# Substitutions in a minibinder against a Sphaerochaeta FMN-binding domain

The surface this minibinder covers has two kinds of chemistry. One part is a largely hydrophobic face of the target's N-terminal helix, flanked by loops. The other is a turn of small residues leading into another helix, where backbone groups are available for hydrogen bonding. The target is an FMN-binding domain-containing protein from Sphaerochaeta, and the sequence shown may be one domain of it.

Target sequence: MIILIIAGQITFKRVQRNLEGLKDLSVVTPPLSSIKDGTYEGGFAMFPVKVKVAATIKEGTISDLQLLEHRSGQGQPAEAILASVLTEQKLDVDTISGATYSSIVILKAIEDAMKKAQ

Starting binder, 77 residues: NEEEEKALEALEKFKNVLLTIKNNMEKQGQDEEDIKKVVKNGESIIRVGEKFIDDGEYKAAKVLLEKFKALFQEMFQ

The binder approaches with its second and third helices and the loop joining them. Each design makes substitutions in the parent sequence, meaning the best binder so far, and is compared with it. All structures and outcomes here are computed, and none comes from a binding measurement.

## Design 1: p.Glu57Asp

Binder Glu57, in the loop, lies against target Ala99 and Ser102, hydrogen bonding to Ser102 and the backbone of Thr100, Tyr101 and Ser102. With aspartate, predicted affinity is lower, and the binder has no reliable placement. The charge is conserved, so the shorter reach may be the difficulty in this sequence context.

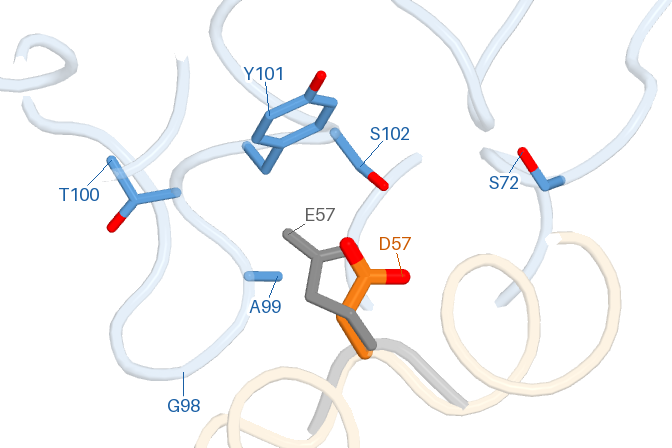
p.Glu57Asp is overlaid on the parent pose near target Ala99 to Ser102, with the old side chain gray, the new one orange and target residues blue. The close-ups each come from a single predicted structure, whose polar contacts are dashed; the description keeps to bonds found in a majority of the models.

## Design 2: p.Glu33Lys

Binder Glu33, in helix 2, makes no lasting contact with the target. The charge reversal ranks lower and leaves the binding mode uncertain. Direct contacts do not explain this result.

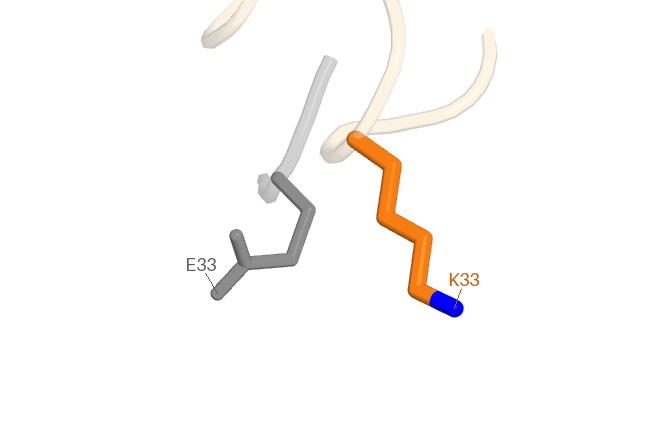
p.Glu33Lys is shown with no target residue close enough to draw.

## Design 3: p.Asn41Ser and p.Gly56Ala

Binder Asn41, in helix 2, grazes target Gln9, while loop residue Gly56 forms a backbone hydrogen bond with target Gly98. Predicted binding is reduced. No dependable pose emerges, and these modest changes offer no clear cause. The parent sequence is still the starting binder.

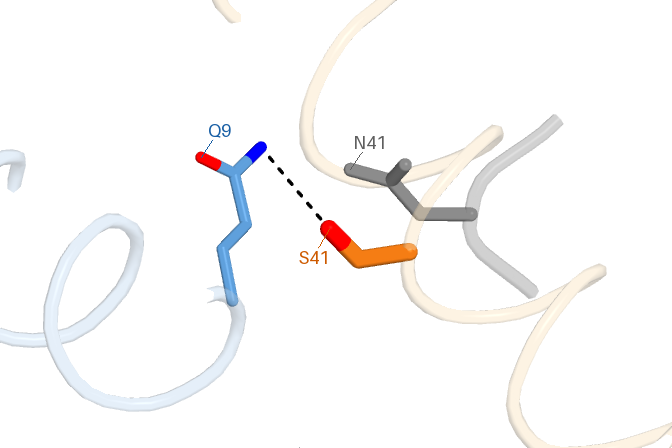
p.Asn41Ser is shown beside target Gln9.

## Design 4: p.Phe52His

Binder Phe52, in helix 2, nestles among target Val15, Leu19, Pro48 and Tyr101. Histidine here is predicted to destabilize the complex, whose arrangement becomes uncertain. A smaller, polar ring probably suits this hydrophobic cluster poorly.

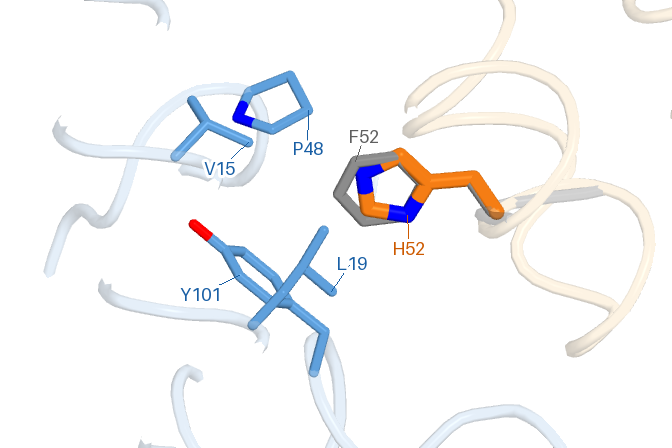
p.Phe52His is overlaid on the parent pose among target Val15, Leu19, Pro48 and Tyr101.

## Design 5: p.Ile45Lys and p.Leu64Val

Binder Ile45, in helix 2, rests on target Phe12, and Leu64, in helix 3, meets target Val15 and Pro48. The pair ranks lower, without a trustworthy pose. Lysine brings charge to a nonpolar contact and valine supplies less packing surface, so either could be responsible.

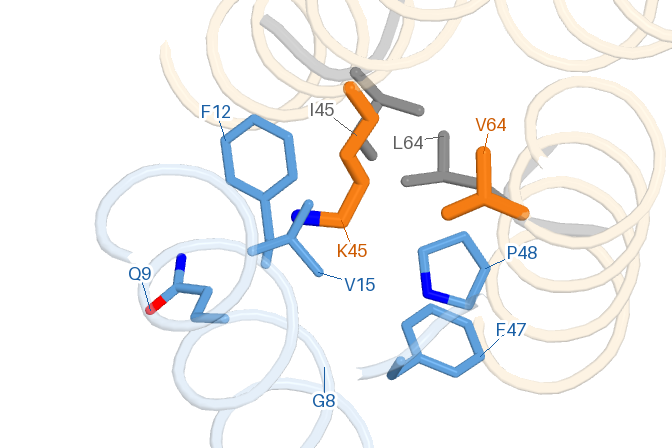
p.Ile45Lys and p.Leu64Val are overlaid on the parent pose near target Phe12, Val15 and Pro48.

## Design 6: p.Ser44Leu and p.Glu74Arg

Binder Ser44, in helix 2, contacts target Phe12, and Glu74, late in helix 3, contacts target Leu4. Predicted affinity is lower, and the docking is unresolved. Leucine might seem a natural partner for phenylalanine, but its effect cannot be separated from the charge reversal.

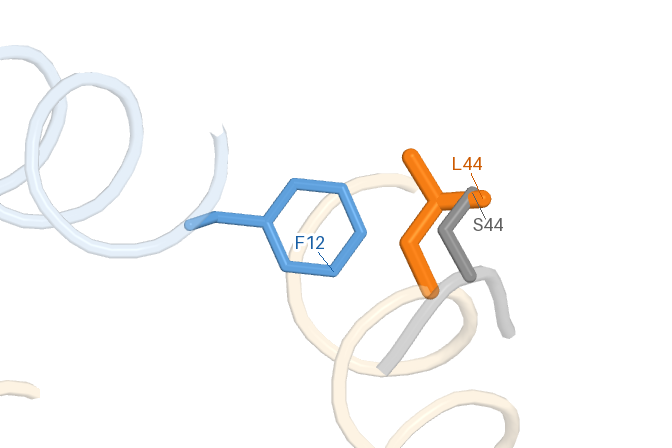
p.Ser44Leu is shown next to target Phe12.

## Design 7: p.Lys51Ser and p.Phe68Lys

Binder Lys51, in helix 2, only brushes target Leu19, whereas Phe68, in helix 3, covers target Gly8 and Phe12. These substitutions reduce predicted binding and yield no firm placement. Losing Phe68 is the likelier cause, since a flat ring can fill the space a glycine leaves on a helix surface.

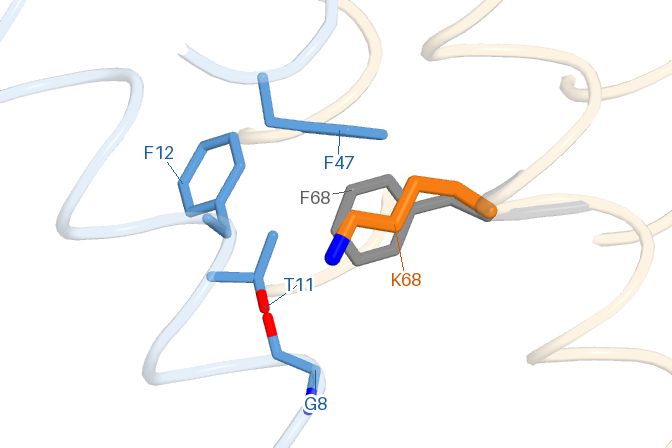
p.Phe68Lys is overlaid on the parent pose near target Gly8, Thr11, Phe12 and Phe47.

## Design 8: p.Gly56Trp

Binder Gly56 meets target Gly98 through a backbone hydrogen bond. With tryptophan, predicted affinity is higher, and this design becomes the parent sequence.

Trp56 only skims target Ser97 and Gly98, and the hydrogen bond is no longer seen. Elsewhere, binder Val48 gains contact with target Leu19, and binder Val63 with target Phe47. The benefit may therefore come partly from a resettling of the helices.

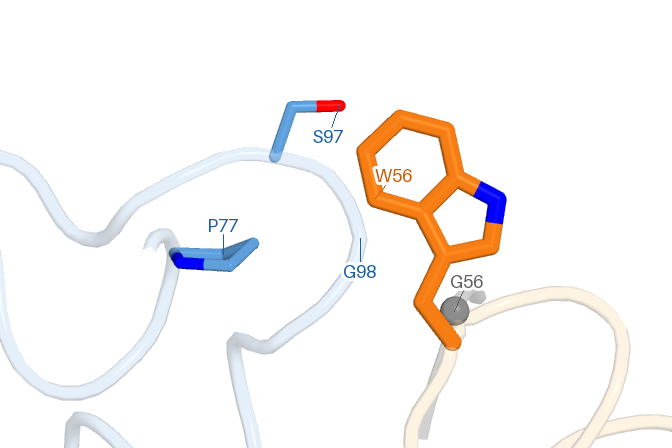
p.Gly56Trp is shown near target Pro77, Ser97 and Gly98.

## Design 9: p.Lys59Glu, p.Ala60Ser and p.Lys67Tyr

All three positions are in binder helix 3. Lys59 leans on target Ser72 and hydrogen bonds to Gln74, Ala60 lightly touches target Pro48, Val49 and Ser72, and Lys67 lies along target Phe47. The combination ranks lower. Its pose is uncertain, and no single substitution can be blamed.

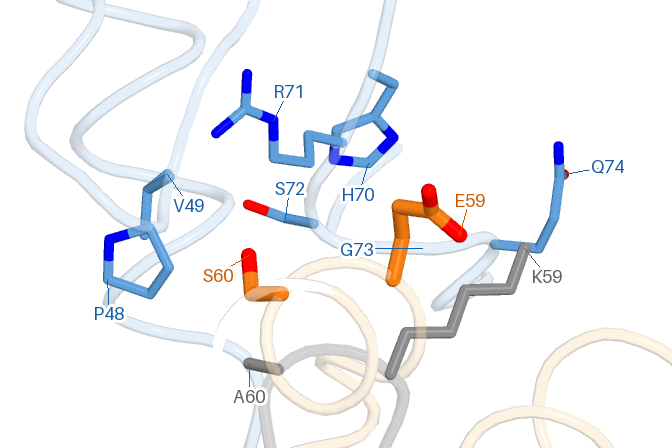
p.Lys59Glu and p.Ala60Ser are shown near target Pro48, Val49 and His70 to Gln74.

## Design 10: p.Ala60Arg and p.Glu74Ser

Binder Ala60 sits just within reach of target Pro48, Val49 and Ser72, and Glu74 grazes target Met1 and Leu4. Predicted affinity is far lower, with no convincing pose. Arginine may be too large for the space around Ala60, although it is not tested alone.

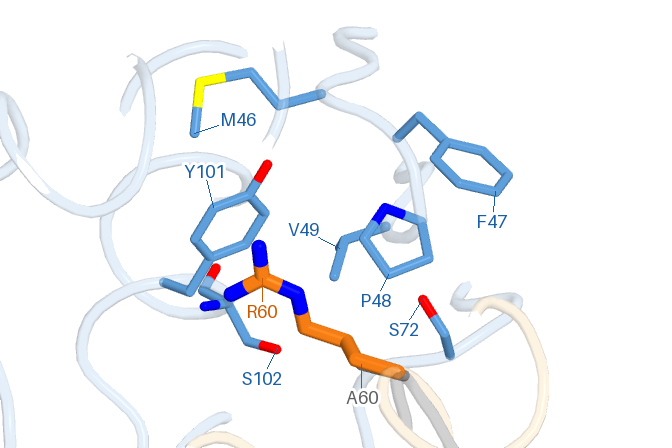
p.Ala60Arg is overlaid on the parent pose near target Pro48, Val49, Ser72 and Tyr101.

## Design 11: p.Lys59Gly and p.Met75Tyr

Binder Lys59 contacts target Ser72 and Gln74, while Met75, near the end of helix 3, rests on target Leu4 and Ile5. Together the substitutions are predicted to stabilize the complex, and both enter the parent sequence.

Gly59 keeps only a faint touch on target Ser72, Tyr75 lies against target Leu4, and binder Val48 loses target Leu19. Fewer contacts do not explain the gain, but the hydrogen bond from Lys59 appears dispensable.

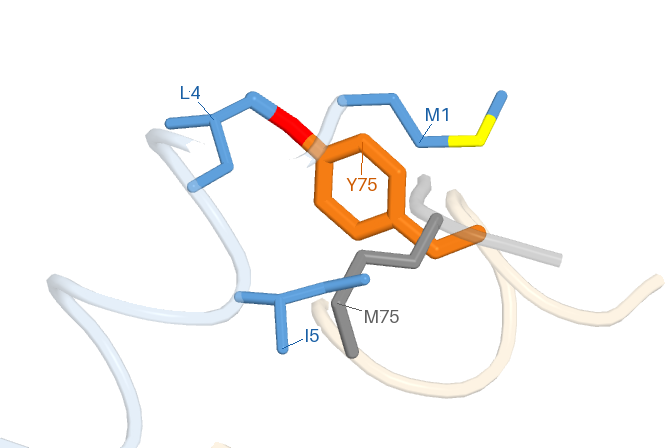
p.Met75Tyr is shown beside target Met1, Leu4 and Ile5.

## Design 12: p.Ser44Lys and p.Glu57Asp

Binder Ser44 touches target Phe12. Glu57 lies against target Ala99 and Ser102, hydrogen bonding to Ser102 and the backbone of Tyr101 and Ser102. Predicted binding is improved, and both substitutions are carried forward.

Lys44 stays on target Phe12, plausibly through its aliphatic stem, and Asp57 preserves those hydrogen bonds. Binder Asp55 adds hydrogen bonds to target Thr100 and its backbone, and binder Glu74 settles on target Leu4, while binder Val63 loses target Phe47.

The same aspartate ranks lower in design 1. The intervening substitutions may let the loop accommodate a shorter acid, or Lys44 may outweigh its cost.

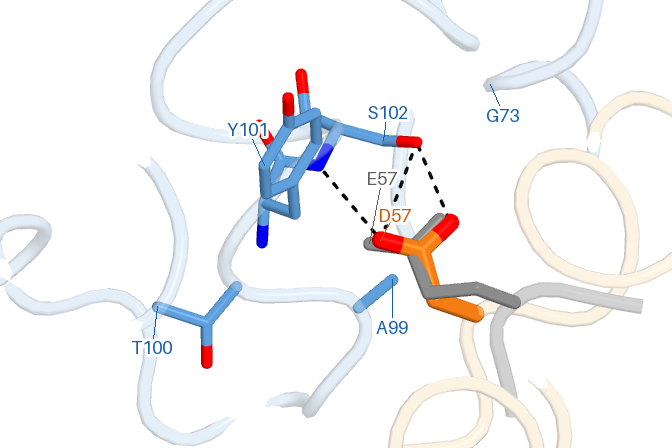
p.Glu57Asp is shown beside target Ala99, Thr100, Tyr101 and Ser102.

## Design 13: p.Val63Phe and p.Phe68Lys

In helix 3, binder Val63 contacts target Pro48 and Arg71, and Phe68 covers target Gly8 and Phe12. This design ranks far lower and cannot be placed reliably. As in design 7, losing the Phe68 ring is suspect, though crowding by Phe63 may contribute.

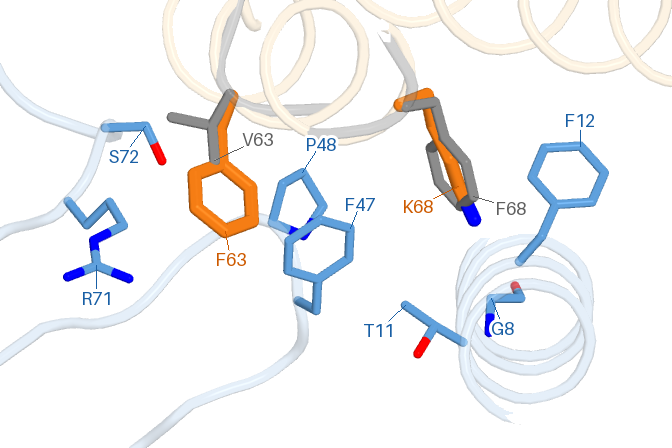
p.Val63Phe and p.Phe68Lys are overlaid on the parent pose near target Gly8, Phe12, Pro48 and Arg71.

## Design 14: p.Asp34Glu, p.Asn41Phe and p.Leu64Phe

Binder Asp34 and Asn41, in helix 2, have no persistent target contacts in the parent sequence, while Leu64 meets target Val15 and Pro48. Predicted affinity is higher, and all three substitutions are kept.

Glu34 remains off the interface. Phe41 reaches target Gln9 and Phe12, Phe64 adds target Phe12 to its existing partners, and binder Phe68 extends to target Thr11. Fuller burial of target Phe12 is a likely reason, although the credit cannot be divided.

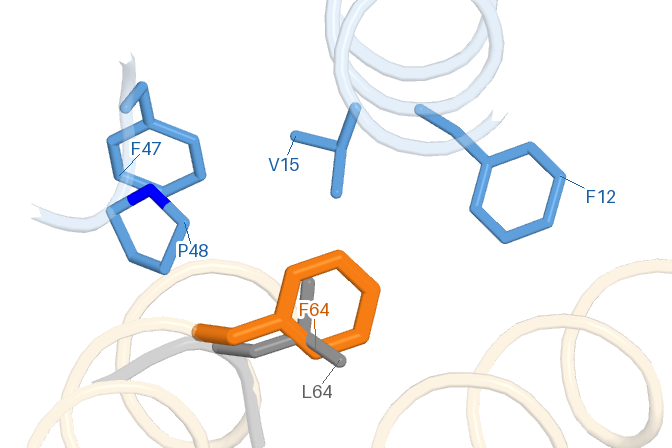
p.Leu64Phe is shown among target Phe12, Val15, Phe47 and Pro48.

## Design 15: p.Phe52Tyr and p.Glu74Pro

Binder Phe52 sits among target Val15, Leu19, Pro48 and Tyr101, and Glu74 touches target Leu4. Predicted binding is reduced.

Tyr52 keeps the same neighbors, but Pro74 loses contact, and binder Tyr75 shifts from target Ile5 to Leu4. Proline may distort the end of helix 3, or the tyrosine hydroxyl may be costly to bury.

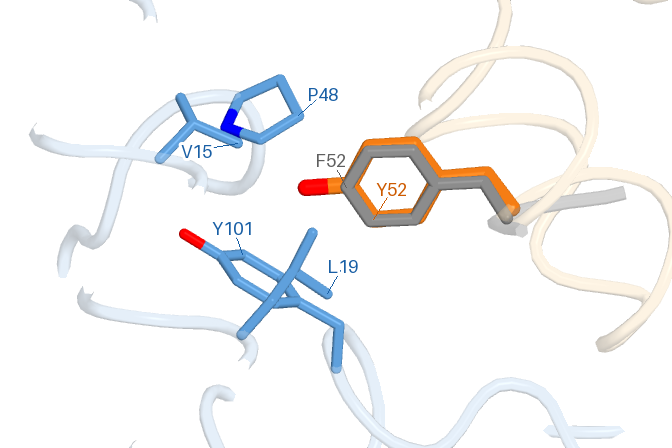
p.Phe52Tyr is shown among target Val15, Leu19, Pro48 and Tyr101.

## Design 16: p.Asp55Thr and p.Lys67Met

Binder Asp55, at the end of helix 2, lies against target Gly98 and Ala99 and hydrogen bonds to Ala99 and Thr100. Lys67 rests on target Phe47. The substitutions are predicted to destabilize the complex.

Met67 retains target Phe47, but Thr55 merely brushes target Ala99 and Thr100. The lost hydrogen bonds probably outweigh scattered gains, such as binder Leu71 reaching target Leu4.

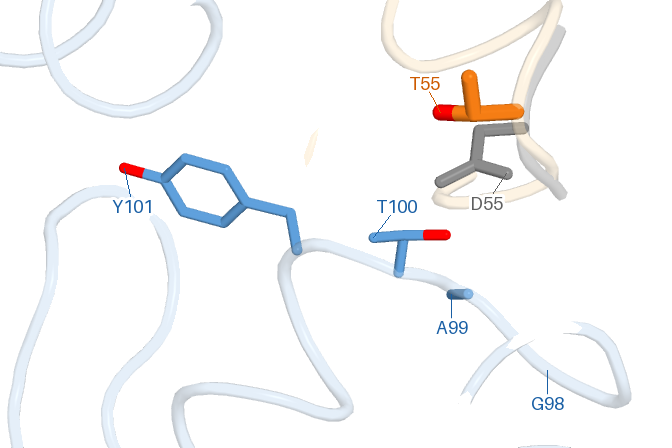
p.Asp55Thr is shown beside target Gly98, Ala99, Thr100 and Tyr101.

## Design 17: p.Lys44Tyr and p.Gly59Tyr

Binder Lys44 lies on target Phe12, and Gly59 makes glancing contact with target Ser72 and Gly73. With two tyrosines, predicted affinity is far lower.

Tyr44 still meets target Phe12, and Tyr59 reaches target Gln74. These contacts do not account for the drop, and they show that added aromatic surface is no guarantee of a gain.

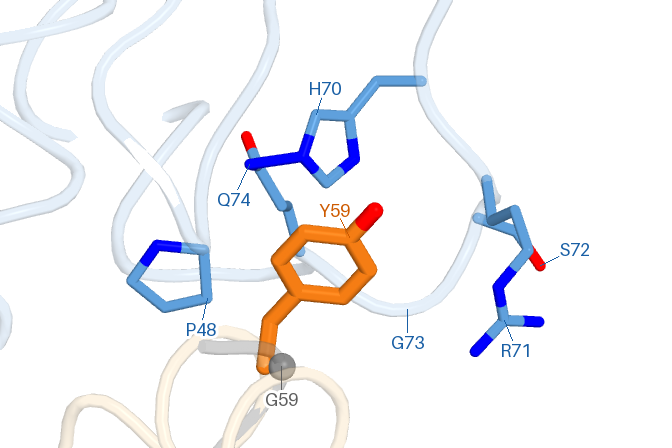
p.Gly59Tyr is shown near target Pro48 and His70 to Gln74.

## Design 18: p.Val48Leu, p.Asp55His and p.Ala60His

Binder Val48 contacts target Phe12, Asp55 hydrogen bonds to target Ala99 and Thr100, and Ala60 grazes target Pro48, Val49, Ser72 and Ser102. Predicted binding is greatly reduced, and no credible pose remains. All three side chains grow and a carboxylate disappears, so crowding and lost hydrogen bonds are both plausible.

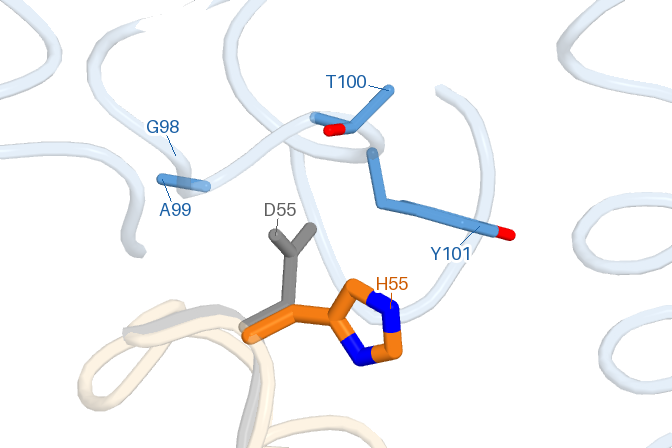
p.Asp55His is overlaid on the parent pose near target Gly98 to Tyr101.

## Design 19: p.Phe41Asn, p.Ala60Gln and p.Val63Leu

Binder Phe41 covers target Gln9 and Phe12, Ala60 lightly touches target Pro48 and nearby residues, and Val63 meets target Pro48 and Arg71. The design ranks far lower, with its placement in doubt. Removing the ring may uncover target Phe12, while the other substitutions may crowd target Pro48.

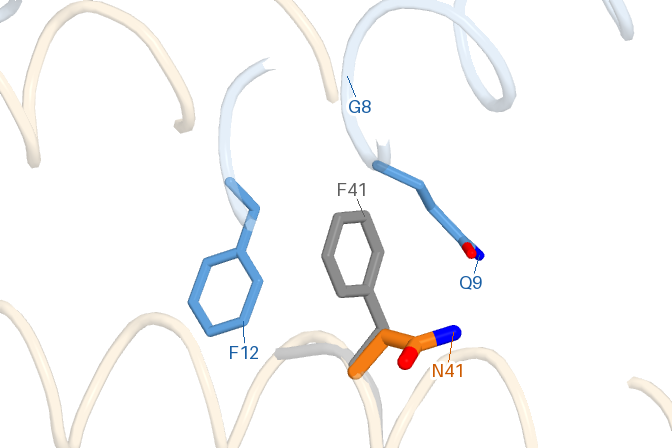
p.Phe41Asn is overlaid on the parent pose near target Gly8, Gln9 and Phe12.

## The resulting binder

Design 14 is the best overall. It ranks far higher than the starting binder, and its interface is predicted with confidence. It carries p.Asp34Glu, p.Asn41Phe, p.Ser44Lys, p.Gly56Trp, p.Glu57Asp, p.Lys59Gly, p.Leu64Phe and p.Met75Tyr.

Final sequence: NEEEEKALEALEKFKNVLLTIKNNMEKQGQDEEEIKKVVKFGEKIIRVGEKFIDDWDYGAAKVFLEKFKALFQEYFQ

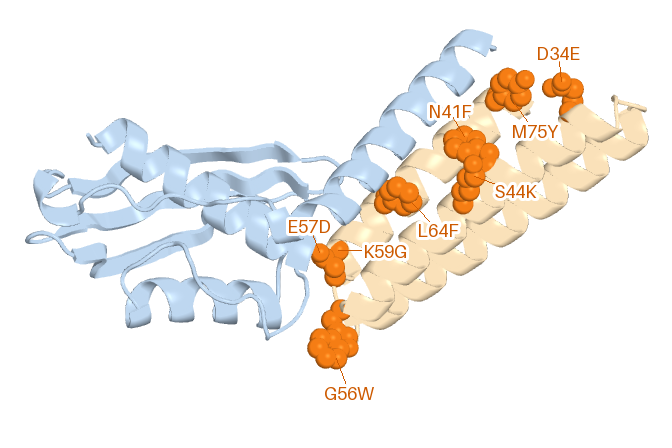
The whole final complex is shown with the target pale blue, the binder pale orange and side chains that differ from the start as orange spheres.

## What this target wants from a binder

The predictions favor nonpolar packing around target Phe12, supplied by binder Phe41, Ile45, Val48, Phe64 and Phe68, with Lys44 alongside. Binder Phe52 suits the cluster of target Val15, Leu19, Pro48 and Tyr101. Further along, binder Lys67 rests on target Phe47, and Glu74 and Tyr75 cover the target's N-terminal residues.

At the target turn from Ser97 to Ser102, the predictions favor hydrogen bonding from acids, with aspartate at binder position 55 and aspartate or glutamate at 57, depending on context. Tryptophan at binder position 56 is the only gain traced to a single substitution.

The predictions disfavor polar replacements for binder Phe52, lysine at 45 or 68, and loss of Asp55. They also lean toward small side chains at binder positions 59, 60 and 63, which face the target loops around Pro48 and Ser72. Most of these cautions come from combined substitutions, so they are less certain for any one position.